# An antibody Fv against glycine cleavage system H protein

The antibody covered a patch of bacterial glycine cleavage system H protein made up of a short helical stretch, neighbouring strands and adjoining loops. This surface mixed exposed hydrophobic side chains with acidic and basic ones. All structures and effects on binding described here were computed, so they are plausible estimates rather than measurements.

Target: MPELDSYRFTRTHEWVCPQGQGEALVGISDHAQSQLGDVIFLELPTVGAHLKAGDRLGAIESVKAASDLYSPASGEVAEVNPALTATPELVNQDPYQTGWLFRLKLEGDLPAGLMDAAAYDSYAQSDPH

Starting Fv: VH: QVQLVQSGAEVKKPGASVKVSCKAFGYTFDNNVLHWVRQAPGQGLEWVGWIHLNYDLTNYAQKFQGRVTMTRDTSISTAYMELSRLRSDDTAVYYCARILAIFPDGSAEDYWGQGTMVTVSS VL: DIQMTQSPSSVSASVGDRVTIACRASQSIRNNLNWYQQRPGKAPQLLIYAASNLLSGVPSRFSGSGSGTDFTLTINSLQPEDFATYYCQQDKSTPLTFGGGTKLEIK

Computed backbone of the complex, before any changes:
């Protein structure tokens, strides 16, 4: 399991991980991918789109469930993970590393209300949704 | 609220094709897949594949690849499964189903058509 | 593919008996395991999803347990209407796969 010290989590199971130089990666948690099952379709934002923290950014669908995705931070979409077109199962297999969804050029600090990994683990265990 | 109604029984000769329909009634369940599952007489359940109801996406079990085609007509809320080059061991009841749907409120449901018997005999 | 091994293939039991049915996955599916009841001539119906959650309207005599690779369906006080075939099914990944079924006959 990768070290999650710099990851921050939303109540809707997205994560943001700063990458330096004002940029961050965004994905979904291992808890979320496990509850969904294998991913079959991703609606991801357009490169150049501006997102505010909490905005609906797209959706993720599996063989049994669909869920909206919400941005954990404010910023401009710099890149969408090109591997996910051919290999969406990376979201299931490696949700914290190669299964990232998109990269943000951050607008300011991360929201203060985001959870660290320990707080998120407690939250996810008590709220299976 | 969702009800899946399938077309009637079919008798086919080996080498022919069959096209089974599955019409959805009631309010649409959100954006997920419709599965096709078959069951040979006296045997268990076997997954054939899925079709996405809103996008042009399909996924077929390897043993049916090249013989099965799943399509949909969204204007009449109907999905189709066509199986070609039929063999006697394709004799089965074919079901369309939403096998498990978990909604954002945490509720879960499944929906199955009544089944379509396809008999392949010489 | 994830293979599901179900046992026993059939069981005869009396009304009031406790029946257990086992299901094993060839690799971990965490809790992505469903149980279905199929009455003769009818489509399957979901009883339990996510290993242990009963659907609304399913009698409390049905219960599911397990995680990872080993799962159990239990019927604690068998009733005449429980005559059916039971299937486990994983929904972790495609192809979706079913156990071979357990035919429950009421003596």
């Amino acid at each position: 399991m990768p070290e999650l010290d710099s990851y921050r989590f939303t109540r809707t199971h997205e994560w943001v991980c700063p990458q330096g130089q004002g940029e961050a990666l965004v994905g979904i948690s291992d808890h979320a991918q496990s509850q969904l099952g294998d991913v079959i379709f991703l609606e991801l934002p357009t490169v150049g789109a501006h997102l505010k923290a909490g905005d609906r950014l797209g959706a993720i669908e599996s063989v049994k469930a669909a869920s909206d995705l919400y941005s954990p931070a404010s910023g401009e979409v710099a890149e969408v993970n090109p591997a996910l077109t051919a290999t969406p199962e990376l979201v299931n297999q490696d949700p914290y590393q190669t299964g990232w969804l998109f990269r943000l050029k951050l607008e300011g600090d991360l929201p203060a209300g985001l959870m660290d990994a320990a707080a998120y683990d407690s939250y996810a265990q008590s709220d299976p949704h | 609220q969702v009800q899946l109604v399938q077309s009637g029984a079919e008798v086919k000769k080996p080498g022919a094709s069959v096209k089974v329909s599955c019409k959805a009634f009631g309010y649409t369940f959100d954006n997920n897949v419709l599965h096709w599952v078959r069951q040979a007489p006296g045997q268990g359940l076997e997954w054939v594949g899925w079709i996405h109801l809103n996008y042009d996406l399909t996924n077929y079990a390897q043993k049916f690849q090249g013989r099965v085609t799943m399509t949909r007509d969204t204007s009449i809320s109907t999905a189709y499964m066509e199986l070609s080059r039929l063999r006697s061991d394709d004799t089965a009841v074919y079901y369309c189903a939403r096998i498990l749907a978990i909604f954002p409120d945490g509720s879960a449901e499944d929906y199955w058509g009544q089944g379509t018997m396809v008999t392949v005999s010489s | 593919d994830i293979q599901m091994t179900q046992s026993p293939s059939s069981v005869s039991a009396s009304v009031g008996d406790r029946v257990t049915i086992a299901c094993r996955a060839s690799q971990s599916i965490r809790n992505n395991l469903n149980w279905y009841q199929q009455r003769p001539g009818k489509a399957p119906q979901l009883l339990i999803y996510a290993a242990s959650n009963l659907l609304s309207g399913v009698p409390s005599r049905f219960s599911g347990s397990g995680s990872g690779t080993d799962f159990t369906l239990t019927i604690n006080s068998l009733q005449p209407e429980d005559f059916a075939t039971y299937y486990c099914q994983q929904d972790k990944s495609t192809p979706l796969t079913f156990g071979g079924g357990t035919k429950l006959e009421i003596k």

H: and L: mark the antibody's heavy and light chains, and target residues carry no prefix. Numbering runs sequentially along each chain, following no antibody convention. Each mutant was compared with its parent, the best design up to that point.

## L:R30Y

In CDR-L1, L:Arg30 formed a salt bridge with Asp30 and lay against Ser34 of the helix, to which it also hydrogen-bonded. With tyrosine here, the mutant was predicted to bind better and became the parent. The ring rested on Ser34 without either polar interaction, suggesting that a flat cover for the helix was worth more than a flexible charge pair.

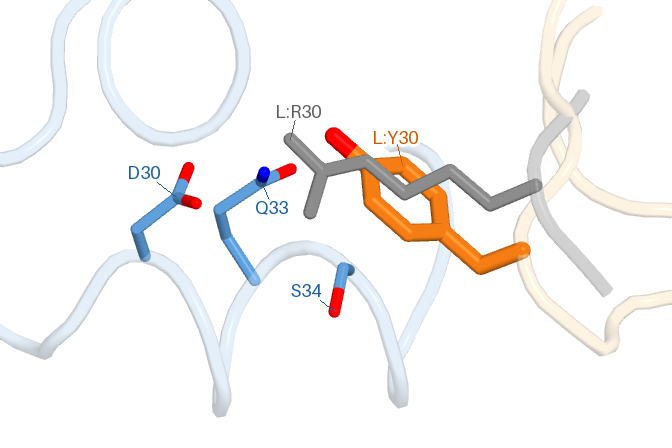
L:R30Y beside Asp30, Gln33 and Ser34, with the old side chain gray, the new one orange and target residues blue. In every panel, a dashed line is a polar contact in that particular model; some don't hold up in repeat predictions, and the text doesn't count them.

## L:N32W

Nearby, L:Asn32 hydrogen-bonded to the Ser34 backbone and to Lys64. Substituting tryptophan made predicted binding far worse, and the asparagine stayed. The mutant could not be placed reliably on the target, so its contacts were unknown. Probably the indole was too large for the space and could not reproduce the amide's bridge between helix and loop.

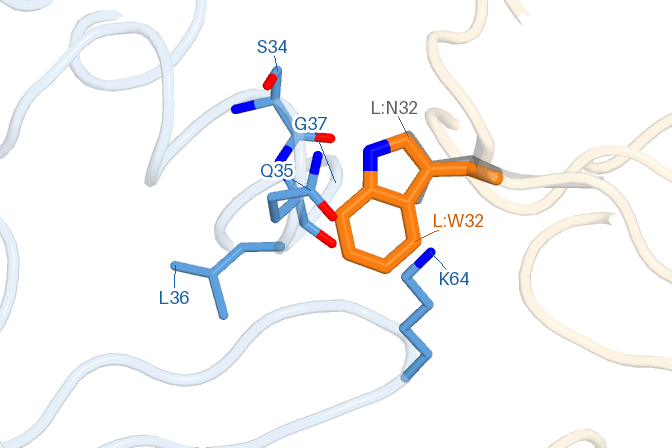
L:N32W laid onto the parent's pose, with Ser34, Gln35, Leu36, Gly37 and Lys64.

## H:Y55M

H:Tyr55 in CDR-H2 leaned against Phe41, on a target strand. The methionine mutant was predicted to bind about as well and was not kept. Methionine still met Phe41, so this contact apparently did not require an aromatic partner.

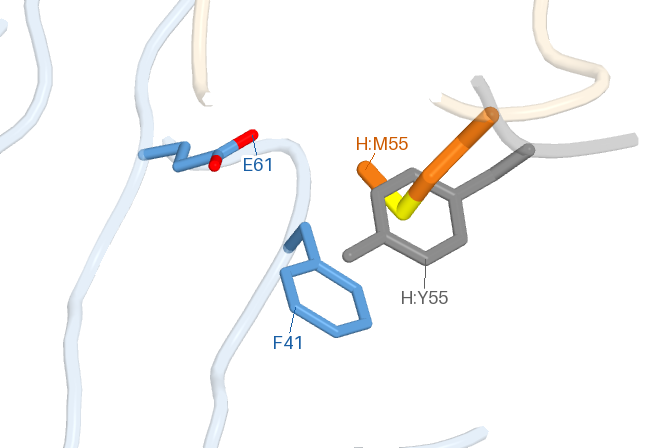
H:Y55M with Phe41 and Glu61.

## H:Y55R

The same tyrosine against Phe41 was next replaced by arginine. Predicted binding improved, and the substitution was carried forward. Arginine preserved the Phe41 contact and added a salt bridge to Glu61, the likely source of the gain, since neither tyrosine nor methionine could supply that charge. Across the interface, L:Lys92 lost its salt bridge to Asp38 and settled against Ser34.

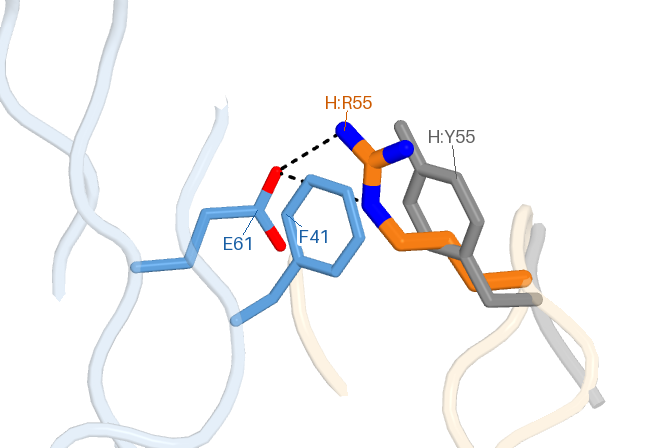
H:Y55R with Phe41 and Glu61.

## H:W50P

H:Trp50, also in CDR-H2, covered the hydrophobic pair Ile40 and Val63. With proline in its place, the Fv was predicted to bind far worse, so the parent stood. Proline made no lasting contact with the target, and the pose shifted, bringing L:Thr94 against Val63. Losing the broad indole probably uncovered the patch, and proline may also have distorted the antibody's backbone.

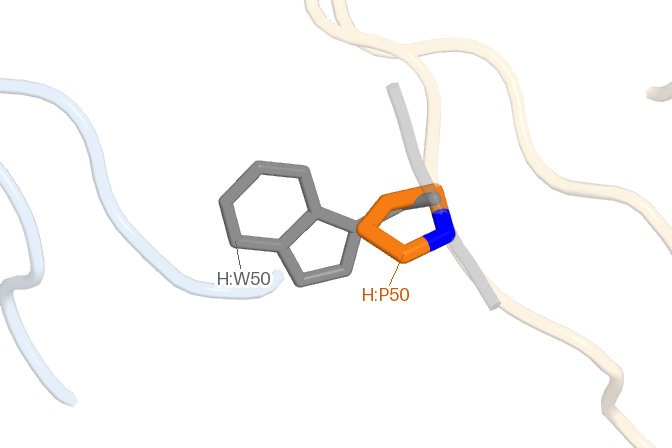
H:W50P, with the parent laid onto the new pose and no target residue near enough to be drawn.

## L:K92S

In CDR-L3, L:Lys92 now touched Ser34 and shared a main-chain hydrogen bond with Asp38. Shortening it to serine gave a mutant that was predicted to bind better and took over as parent. The main-chain bond survived, while the Ser34 contact and a hydrogen bond from L:Ser93 to Asp38 disappeared. These losses did not explain the gain, though a long lysine without its salt bridge may have been costly to hold in place.

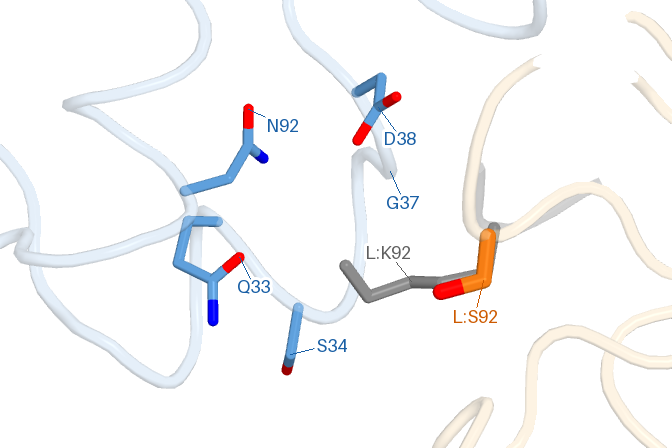
L:K92S among the target's Gln33, Ser34, Gly37, Asp38 and Asn92.

## H:D30T

H:Asp30 in CDR-H1 had no consistent partner on the target. Threonine left predicted binding essentially unchanged and was not adopted. It only grazed Ala66, presumably too lightly to matter.

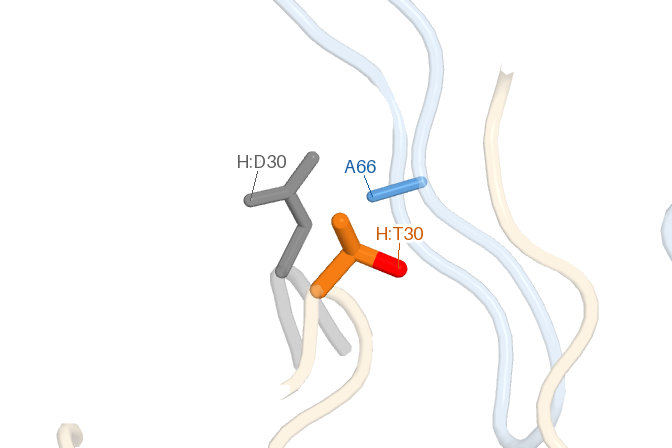
H:D30T near Ala66.

## H:V33W

Further along CDR-H1, H:Val33 sat against Val63 in a target loop. The tryptophan mutant was predicted to bind far worse and was discarded. The indole reached both Val63 and Lys64, but H:Leu57 came away from Phe41. The extra bulk probably disturbed the neighbouring packing at a site that valine already filled.

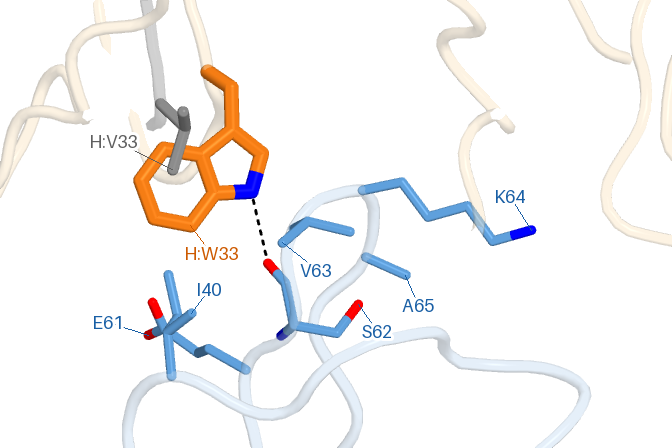
H:V33W with Ile40 and the stretch from Glu61 to Ala65.

## L:N31T

L:Asn31 in CDR-L1 made only glancing contact with Gln35. Changing it to threonine made no appreciable difference to predicted binding, and the parent was retained. Threonine brushed Gln35 just as lightly, consistent with an edge position that accepted either small polar residue.

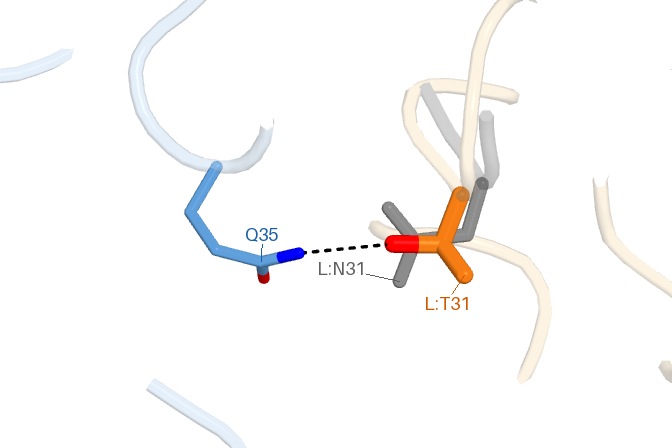
L:N31T next to Gln35.

## H:I102V, L:N31D, L:S93P and L:T94V

H:Ile102 in CDR-H3 shared a main-chain hydrogen bond with Lys64, and L:Asn31 skimmed Gln35. In CDR-L3, L:Ser93 lightly touched Asp38, to which the L:Thr94 backbone hydrogen-bonded. Carrying all four substitutions, the mutant was predicted to bind worse and was dropped.

The new residues kept much the same contacts. Elsewhere, H:Leu57 left Phe41, H:His52 pressed against Glu61, and L:Ser92 traded its main-chain bond with Asp38 for other hydrogen bonds to that residue. Proline may have reshaped CDR-L3, but no single substitution could be blamed.

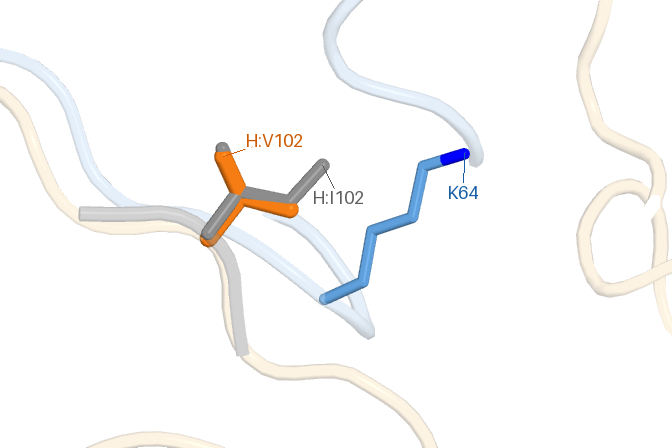
H:I102V beside Lys64.

## H:D30A

H:Asp30, still without a target partner, was trimmed to alanine. This mutant was predicted to bind much like the parent, which stayed in place. Alanine did not engage the target either. Together with the threonine result, this suggested that the side chain and its charge mattered little here.

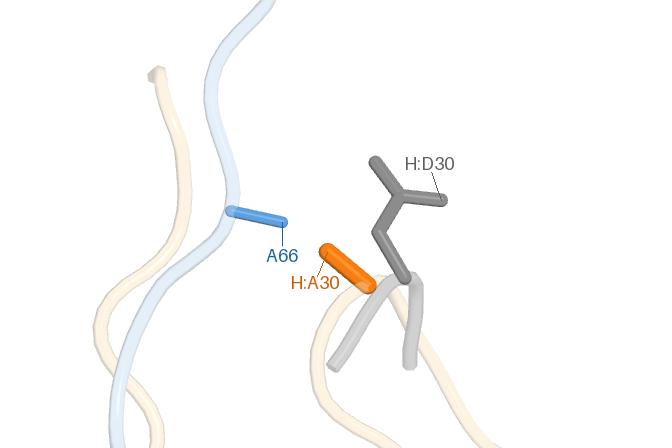
H:D30A near Ala66.

## H:N31Y, H:W50L, H:R55K and H:L100M

In the parent, H:Trp50 covered Ile40 and Val63, while H:Arg55 engaged Phe41 and Glu61. H:Asn31 in CDR-H1 had no stable target contact, and H:Leu100 in CDR-H3 just reached Val63 and Lys64. Predicted binding was worse with the four replaced together, and none of the substitutions was kept.

H:Leu50 held Val63 but lost Ile40, and H:Lys55 held Phe41 without the Glu61 salt bridge. H:Tyr31 found no partner, and H:Met100 only grazed Lys64. The CDR-H2 losses seemed the likeliest cause, outweighing additions such as a hydrogen bond from H:His35 to the Val63 backbone, although the effects could not be separated.

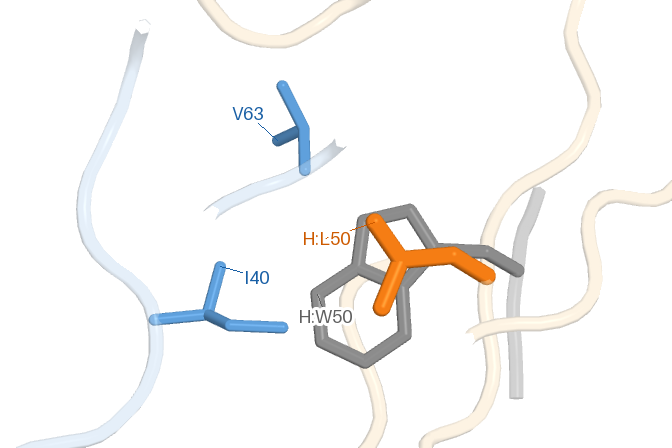
H:W50L with Ile40 and Val63.

## H:R55E, H:L57Q, H:I102L and L:S92T

H:Arg55 and H:Leu57 both lay against Phe41, with the arginine also paired to Glu61. H:Ile102 and L:Ser92 made main-chain hydrogen bonds with Lys64 and Asp38, respectively. This combination was predicted to bind worse and was set aside.

H:Glu55 still touched Phe41 but lost the salt bridge, while H:Gln57 left Phe41 and merely brushed Ile40. Both main-chain bonds persisted, and H:Leu102 added contact with Lys64 and Ala65. An acid near Glu61 and a polar group replacing leucine plausibly cost more than this gained, though neither was tested alone.

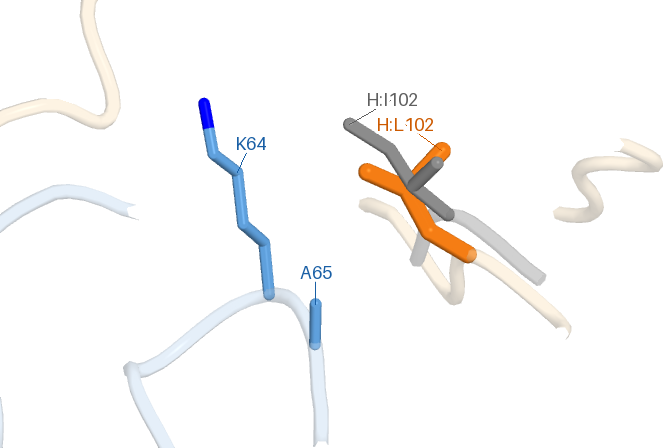
H:I102L with Lys64 and Ala65.

## H:A101K, H:D110S, L:L55F and L:S92K

H:Ala101 in CDR-H3 scarcely reached Lys64, and L:Ser92 held its main-chain bond with Asp38. Neither H:Asp110 in CDR-H3 nor L:Leu55 in CDR-L2 engaged the target. With these four substitutions, the mutant was predicted to bind better and replaced the parent.

H:Lys101 lay against Ala65, while H:Ser110 and L:Phe55 remained without target partners. The restored L:Lys92 kept the main-chain bond and formed a salt bridge with Asp38. That aspartate also regained its hydrogen bond from L:Ser93 but lost the one from the L:Thr94 backbone. Lysine may suit this position when its charge is paired, which it was not when serine displaced it. The gain could equally have come from the other substitutions.

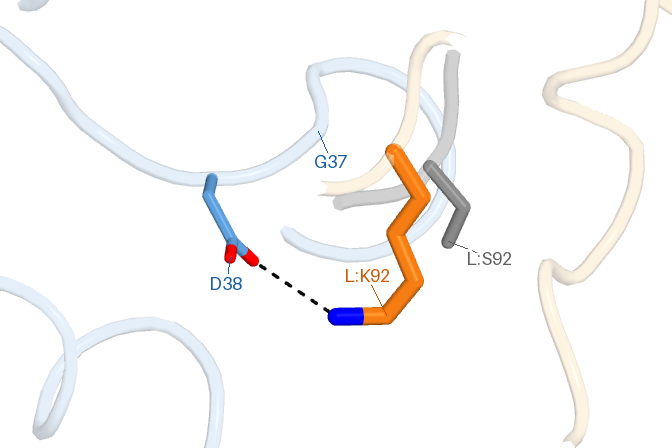
L:S92K with Gly37 and Asp38.

## The Fv with L:R30Y, L:L55F, H:Y55R, H:A101K and H:D110S

That mutant was the best overall. It had a confidently modelled interface and was predicted to bind far better than the starting Fv. Five substitutions separated the two, since L:Lys92 had reverted.

Final Fv: VH: QVQLVQSGAEVKKPGASVKVSCKAFGYTFDNNVLHWVRQAPGQGLEWVGWIHLNRDLTNYAQKFQGRVTMTRDTSISTAYMELSRLRSDDTAVYYCARILKIFPDGSAESYWGQGTMVTVSS VL: DIQMTQSPSSVSASVGDRVTIACRASQSIYNNLNWYQQRPGKAPQLLIYAASNLFSGVPSRFSGSGSGTDFTLTINSLQPEDFATYYCQQDKSTPLTFGGGTKLEIK

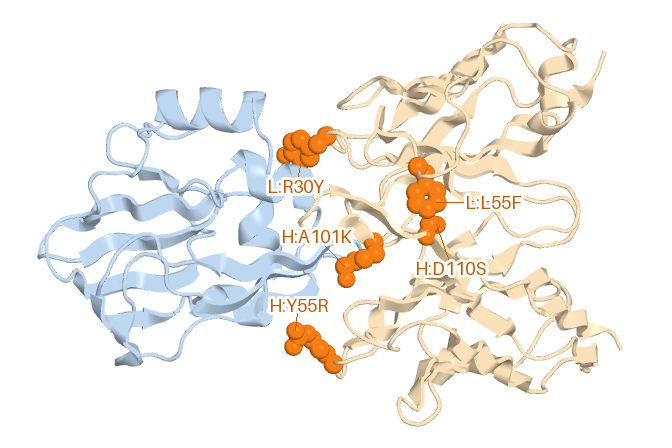
The whole final complex, with the target pale blue, the Fv pale orange and side chains that differ from the start as orange spheres.

## What this target wants from a binder

On the heavy-chain side, the predictions favoured well-fitted hydrophobic cover: broad H:Trp50 over Ile40 and Val63, compact H:Val33 against Val63, and H:Leu57 on Phe41. Beside these, they preferred H:Arg55, which could lie along Phe41 while pairing with Glu61. CDR-H3 held Lys64 through the H:Ile102 backbone and met Ala65 through the long H:Lys101.

On the light-chain side, they favoured aromatic L:Tyr30 against Ser34, where in the final model it also hydrogen-bonded to Gln33, and the small amide of L:Asn32 between Ser34 and Lys64. Acidic L:Asp91, never varied, paired with Lys64. The backbone at L:92 bonded to Asp38 with lysine, serine or threonine present, and the preferred side chain seemed to depend on context.

The predictions argued against tryptophan at H:33 or L:32 and proline at H:50. Less directly, they discouraged a smaller hydrophobe at H:50, an acid at H:55 and a polar residue at H:57. Small exchanges at the rim, at H:30 and L:31, offered no predicted gain.